Scientist: The target is bacterial translation initiation factor IF-1: MELDGEVVEALRNGYFRIALDGGHETLGYTAGKMRRYRIRIFPGDRVKIELSPYDLNRGRIVYRYK

The starting design is an 82-residue minibinder: SIDYAAILRRQIRILYREIRRLIARGEGTPAIIRRLERDVAEYSRRLNALIASGRYPVDELQDIAGGLFDAMLALARLRAQQ

A model of the two together, with the target as the first chain:
Amino acid sequence: MELDGEVVEALRNGYFRIALDGGHETLGYTAGKMRRYRIRIFPGDRVKIELSPYDLNRGRIVYRYK
Amino acid sequence: SIDYAAILRRQIRILYREIRRLIARGEGTPAIIRRLERDVAEYSRRLNALIASGRYPVDELQDIAGGLFDAMLALARLRAQQ
Repeated sequence: MELDGEVVEALRNGYFRIALDGGHETLGYTAGKMRRYRIRIFPGDRVKIELSPYDLNRGRIVYRYK
Repeated sequence: SIDYAAILRRQIRILYREIRRLIARGEGTPAIIRRLERDVAEYSRRLNALIASGRYPVDELQDIAGGLFDAMLALARLRAQQ
């Protein structure tokens, strides 16, 4: 399941706090592809995050919008 | 010394391969799926403990998290087959 959200805060452990559209917050980490392309994530960025049905509080950031 | 992150990474890789094999063969019985769901829950708890310890590089923890996420998606696919 893919959702859009906004990065609220970068955390020290390499996770990001993401405010999902619709009001729920989740933690996100960057997908390996984004790290390989050296895509940096900052507070205020709009992102697409991928969630699994087994963990709705931790997701994978797969895209950064312009 | 014992490298708990390396052990977890390997266990998740083995889990992922097993799920992929079960998908390919259509062998995901309810009992097997319940066992695999318990494994995912255990590995998630162990990953959280590694993160909380503060003793591991961020890149290593993120690679392990990505592997576990892939295993979770594969398990969801296996469950959908039944």

Colleague: All structures and binding effects here are model predictions, so experiments might show something different.

Scientist: The first trial is D to Q at position 59, in the binder's third helix, where the aspartate only grazes target R35. Is the binder predicted to stick better?

Colleague: No, predicted binding stays roughly where it was. Glutamine also just brushes R35, so the charge seems to matter little in this arrangement. The starting sequence remains the working design.

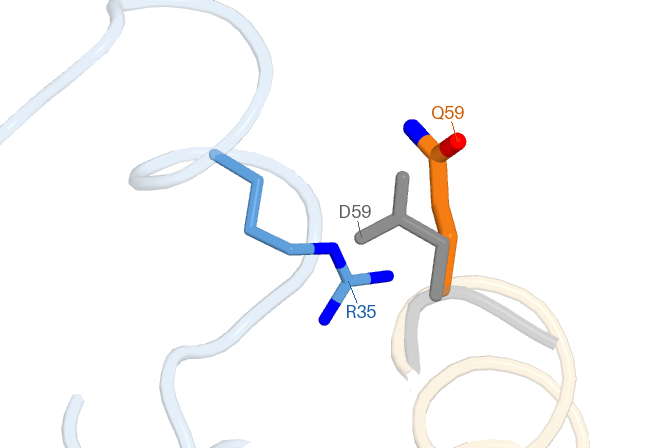
D to Q at position 59 beside target R35, with the old side chain gray, the new one orange and target residues blue. The close-ups each come from a single predicted structure, whose polar contacts are dashed; the description keeps to bonds found in a majority of the models.

Scientist: Binder F69, also in helix 3, rests against target E50, L51, S52 and R60. Is F to H at position 69 expected to strengthen, weaken or preserve binding?

Colleague: Strengthen it, by this prediction. Histidine still lies against E50, L51 and R60, and adds a hydrogen bond to E50. A polar ring probably suits this charged patch better than a purely hydrophobic one. H69 joins the working design.

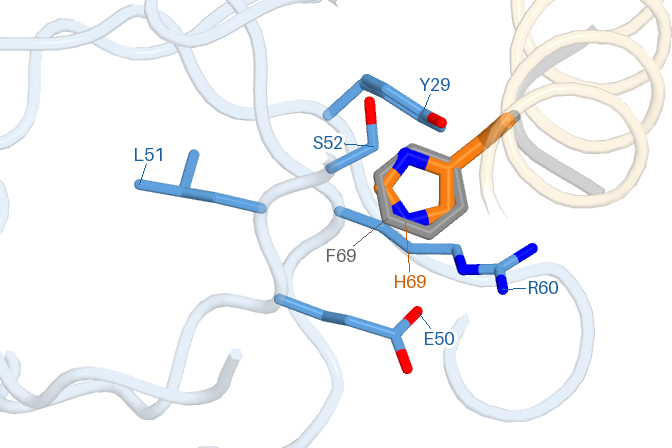
F to H at position 69 among target Y29, E50, L51, S52 and R60.

Scientist: With D to N at position 59, where the aspartate skims target R35, is modelled binding tightened or loosened?

Colleague: Seemingly neither. Asparagine hardly reaches R35 either, which may be why the swap matters so little. A hydrogen bond appears between binder S44 and target R58 without evident benefit, and D59 stays.

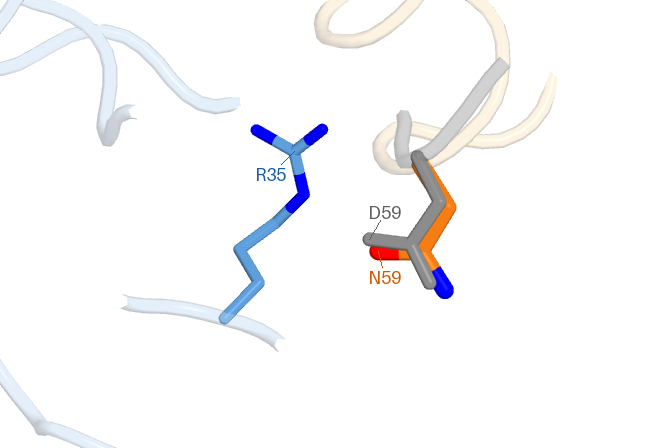
D to N at position 59 near target R35.

Scientist: In helix 2, binder I51 sits against target N13 and Y15. Does I to E at position 51 improve predicted binding?

Colleague: Yes, it does. Glutamate keeps the packing against Y15, hydrogen-bonds to it and forms a salt bridge with target R58. The gain plausibly comes from engaging polar groups that isoleucine cannot pair with. E51 is carried forward alongside H69.

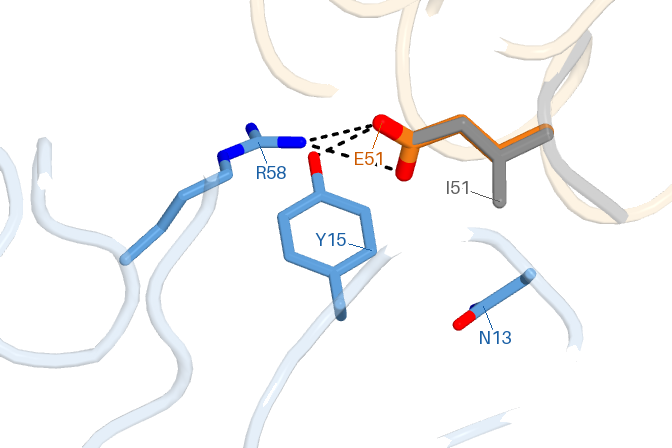
I to E at position 51 with target N13, Y15 and R58.

Scientist: Binder D70, in helix 3, forms a salt bridge with target R60. What is your estimate for D to T at position 70?

Colleague: Binding is predicted to be about preserved. Threonine hydrogen-bonds to R60, and binder Q62 gains a hydrogen bond to the backbone of target N13. These may offset the lost salt bridge. The working design keeps D70.

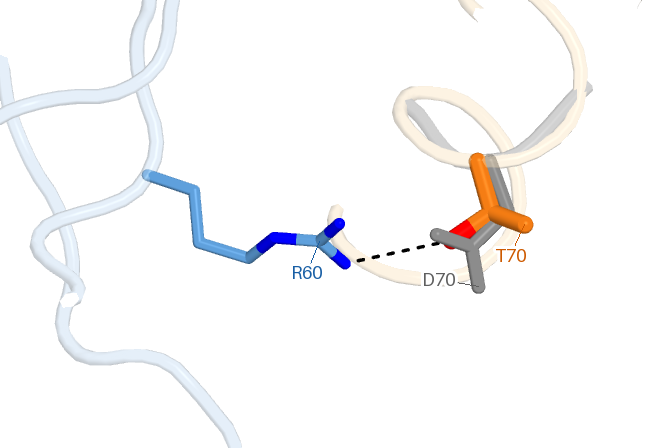
D to T at position 70 beside target R60.

Scientist: And if D to Y at position 70 replaces that same partner of target R60, does binding tighten or loosen?

Colleague: It loosens greatly in the prediction. Tyrosine hydrogen-bonds to R60 as threonine does, so the lost charge alone is an unlikely explanation. The large ring may be hard to accommodate here. D70 stays.

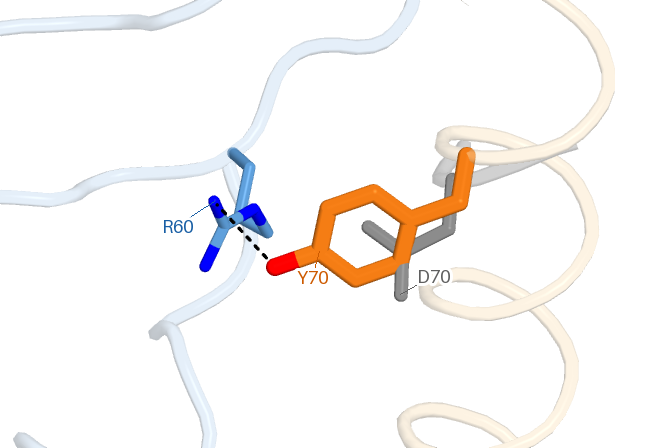
D to Y at position 70 beside target R60.

Scientist: Binder S44, in helix 2, makes only glancing contact with target R58. Does S to A at position 44 help the binder hold on?

Colleague: No, computed binding is about unchanged. Alanine is just as marginal against R58, suggesting that the serine hydroxyl contributes little. The mutation is not kept.

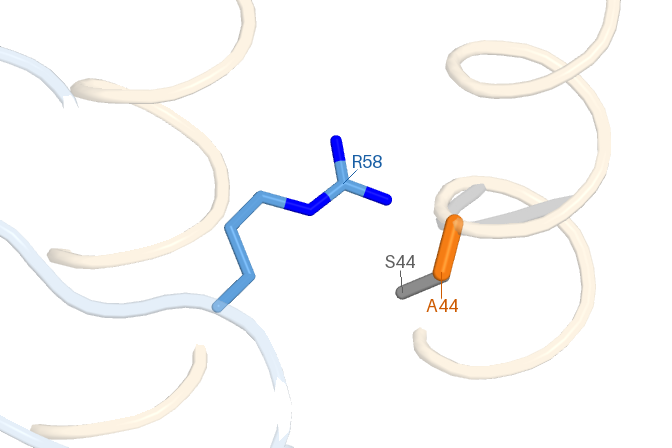
S to A at position 44 near target R58.

Scientist: Binder L75, in helix 3, leans on target Y54. Would L to V at position 75 strengthen, weaken or preserve binding?

Colleague: Roughly preserve it, as modelled. Valine still meets Y54, and binder S44 picks up a hydrogen bond to target R58. A smaller aliphatic side chain appears sufficient, but it brings no clear advantage, so L75 remains.

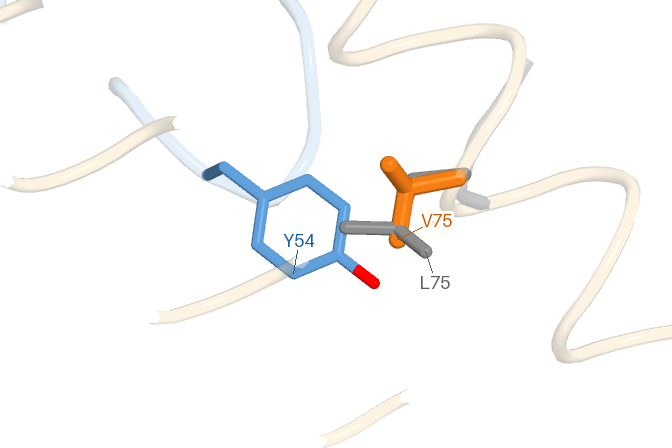
L to V at position 75 against target Y54.

Scientist: Binder E51 packs against and hydrogen-bonds to target Y15, and pairs with target R58. With E to A at position 51, is binding tighter or looser?

Colleague: Much looser, by the look of the prediction. Alanine makes no lasting contact with the target, presumably being too short and lacking a polar group. Binder S44 gains a hydrogen bond to R58, which apparently cannot compensate. E51 is retained.

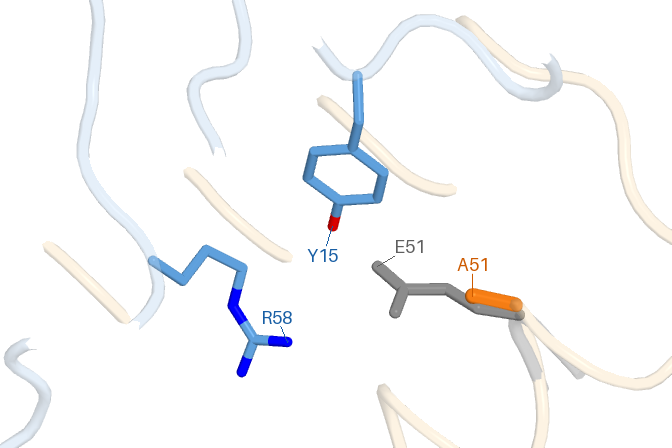
E to A at position 51 with target Y15 and R58.

Scientist: In helix 3, binder Q62 lies against target Y29 and R35, and hydrogen-bonds to R35 and the target's G14 backbone. Does Q to H at position 62 make the binder stick better?

Colleague: Yes, predicted binding improves. On the target, histidine hydrogen-bonds to the backbones of N13 and T30 and to the T30 side chain, while nestling among G14, Y15, Y29 and R35. Binder V58 gains packing against target G14, binder L61 meets target N13, and binder D59 now forms a salt bridge with R35. Binder H69 loses its hydrogen bond to target E50.

The compact ring, with two nitrogens available for hydrogen bonding, may seat this stretch of helix more snugly. H62 enters the working design.

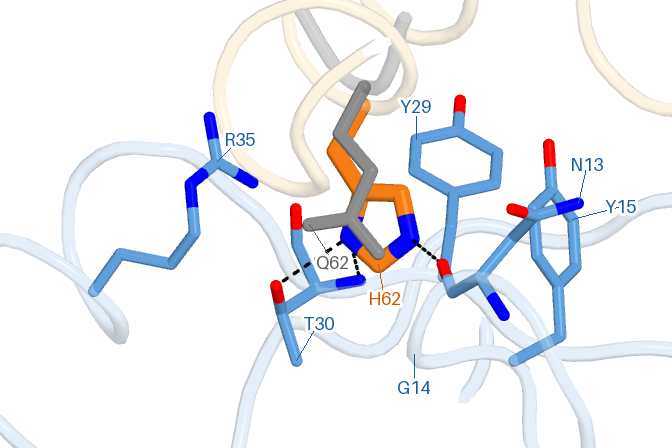
Q to H at position 62 among target N13, G14, Y15, Y29, T30 and R35.

Scientist: Binder H69 now rests on target E50, L51, S52 and R60. How do you expect H to P at position 69 to affect binding?

Colleague: It is predicted to weaken sharply. The variant cannot be placed reliably on the target, so its contacts are uncertain. Proline removes the aromatic ring and lacks the backbone amide hydrogen that a helix relies on, so it may distort helix 3. H69 stays.

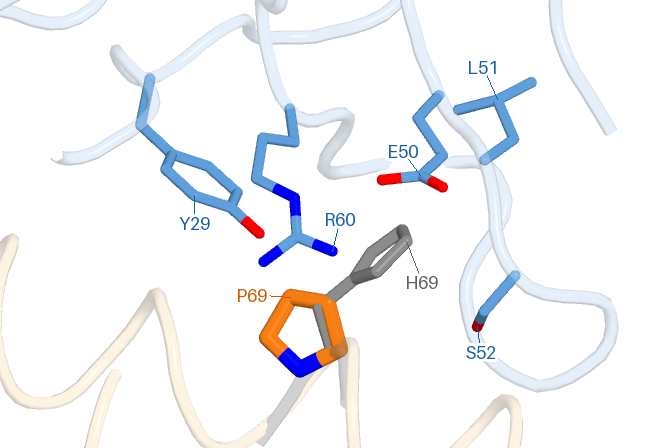
H to P at position 69, overlaid on the earlier design's pose, with target Y29, E50, L51, S52 and R60.

Scientist: Near the end of helix 3, binder R79 scarcely contacts target Y54. Does R to I at position 79 tighten or loosen binding?

Colleague: Modelled binding loosens a great deal, although isoleucine grazes Y54 much as arginine does. Elsewhere, binder E37 loses its packing and hydrogen bond with Y54, and binder L47 leaves target R58. Binder I2 meets target L27, while binder Y4 packs against target R12 and hydrogen-bonds to its backbone. This suggests a shifted pose, though the local contact does not explain why. R79 is kept.

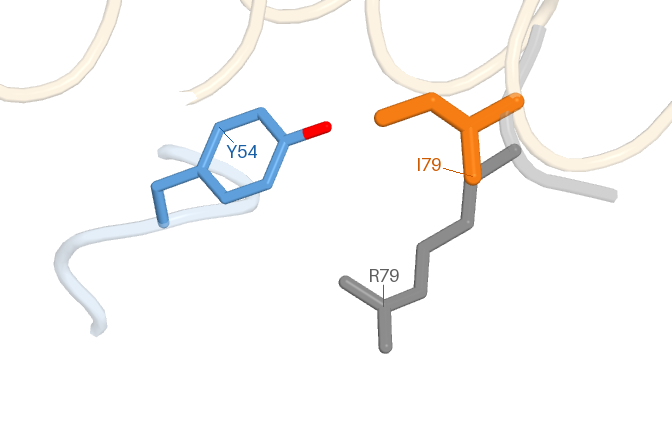
R to I at position 79 near target Y54.

Scientist: Binder L61, in helix 3, touches target N13. Does L to P at position 61 give a better hold?

Colleague: No, predicted binding is far worse. Proline has no stable contact with the target, and binder H62 loses its hydrogen bonds to target T30, although binder H69 regains its bond to target E50. Proline probably disturbs the helical turn that positions H62. L61 remains.

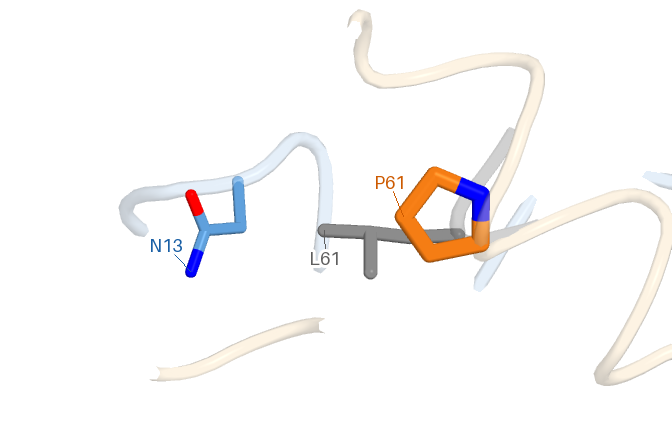
L to P at position 61 beside target N13.

Scientist: Would L to F at position 75, replacing the leucine against target Y54, strengthen, weaken or preserve binding?

Colleague: Weaken it substantially, by this prediction. Phenylalanine still contacts Y54, but binder E37 loses its hold on that tyrosine and binder L47 parts from target R58. Binder I2 now touches target L11 and L27, and binder Y4 hydrogen-bonds to the target's R12 backbone. Since leucine and valine both fit, the extra bulk may push the binder into another orientation. L75 stays.

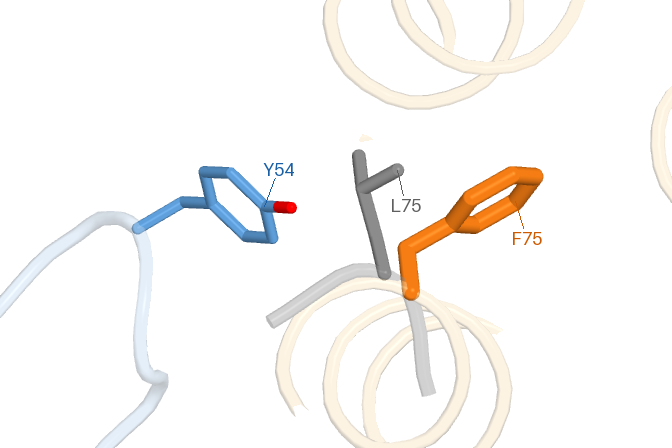
L to F at position 75 against target Y54.

Scientist: Besides engaging target Y15 and R58, binder E51 now hydrogen-bonds through its backbone to target N13. With E to Y at position 51, is binding tightened or loosened?

Colleague: Loosened considerably, as computed. Tyrosine lies against N13 and Y15 and hydrogen-bonds to Y15, but the salt bridge is gone. Binder L47, V58 and L61 lose their packing against target R58, G14 and N13 respectively, while binder H69 recovers its bond to target E50. Lost charge and added bulk may both contribute. E51 is kept.

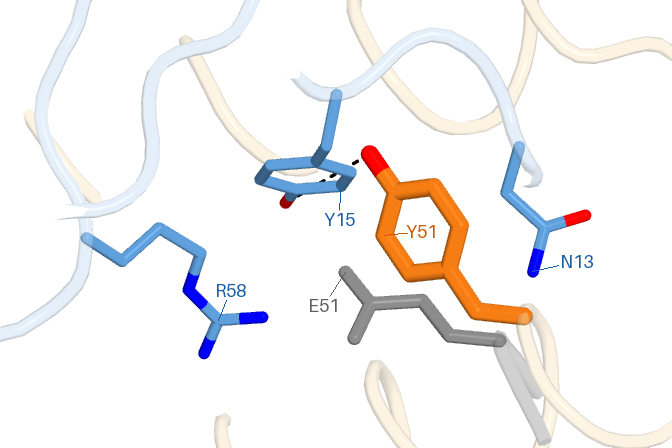
E to Y at position 51 with target N13, Y15 and R58.

Scientist: E to Q at position 51 puts an amide of similar size in place of the acid contacting target N13, Y15 and R58. Does that improve binding?

Colleague: No, it is predicted to make binding much worse. Glutamine packs against Y15 and hydrogen-bonds to both Y15 and R58, but cannot form a salt bridge. Binder L61 loses contact with N13. Binder H62 moves a hydrogen bond from the backbone of target N13 to that of G14, losing its packing there, and binder H69 again bonds to target E50. Taken with isoleucine, alanine and tyrosine, this points to the negative charge as the important feature. E51 stays.

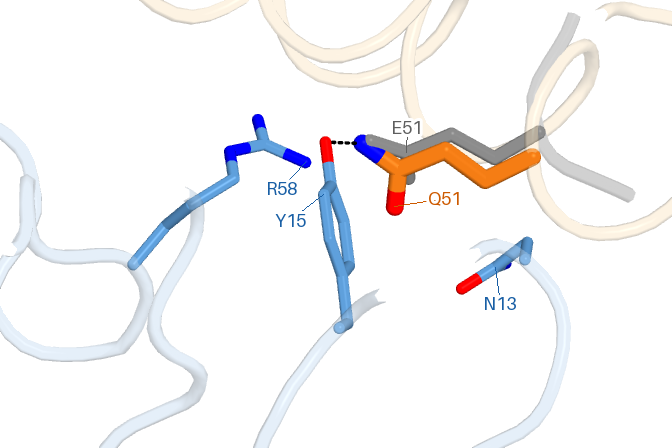
E to Q at position 51 with target N13, Y15 and R58.

Scientist: Which design is best overall?

Colleague: The one combining I to E at position 51, Q to H at position 62 and F to H at position 69. It is predicted to bind far better than the start, with a confidently modelled interface: SIDYAAILRRQIRILYREIRRLIARGEGTPAIIRRLERDVAEYSRRLNALEASGRYPVDELHDIAGGLHDAMLALARLRAQQ

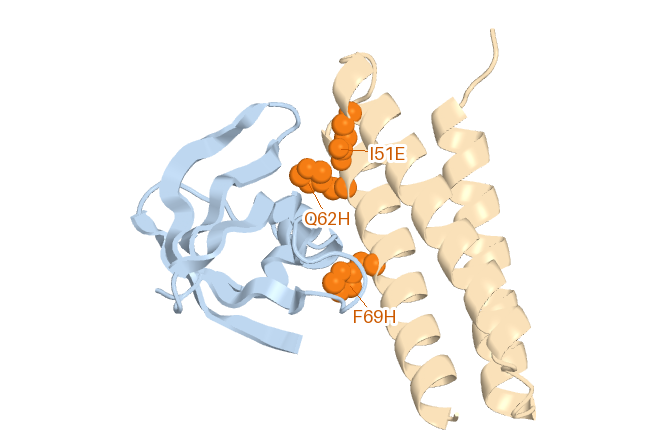
The whole final complex, with the target pale blue, the binder pale orange and the changed side chains E51, H62 and H69 as orange spheres.

Scientist: What does this target want from a binder?

Colleague: The predictions favor glutamate at binder position 51, pairing with target R58 and Y15. They favor histidine at 62, where a compact polar ring reaches target N13 and T30, and at 69, against the charged patch of target E50 and R60. Binder D59 and D63 meet target R35, while a small polar residue at 70, aspartate or threonine, serves R60. Target Y54 is held by binder E37, M72 and a modest aliphatic residue at 75, leucine or valine.

They disfavor removing the charge at 51, placing bulky aromatics at 70 or 75, and putting proline into helix 3 at 61 or 69. They also favor arginine over isoleucine at 79, even though that position hardly meets the target.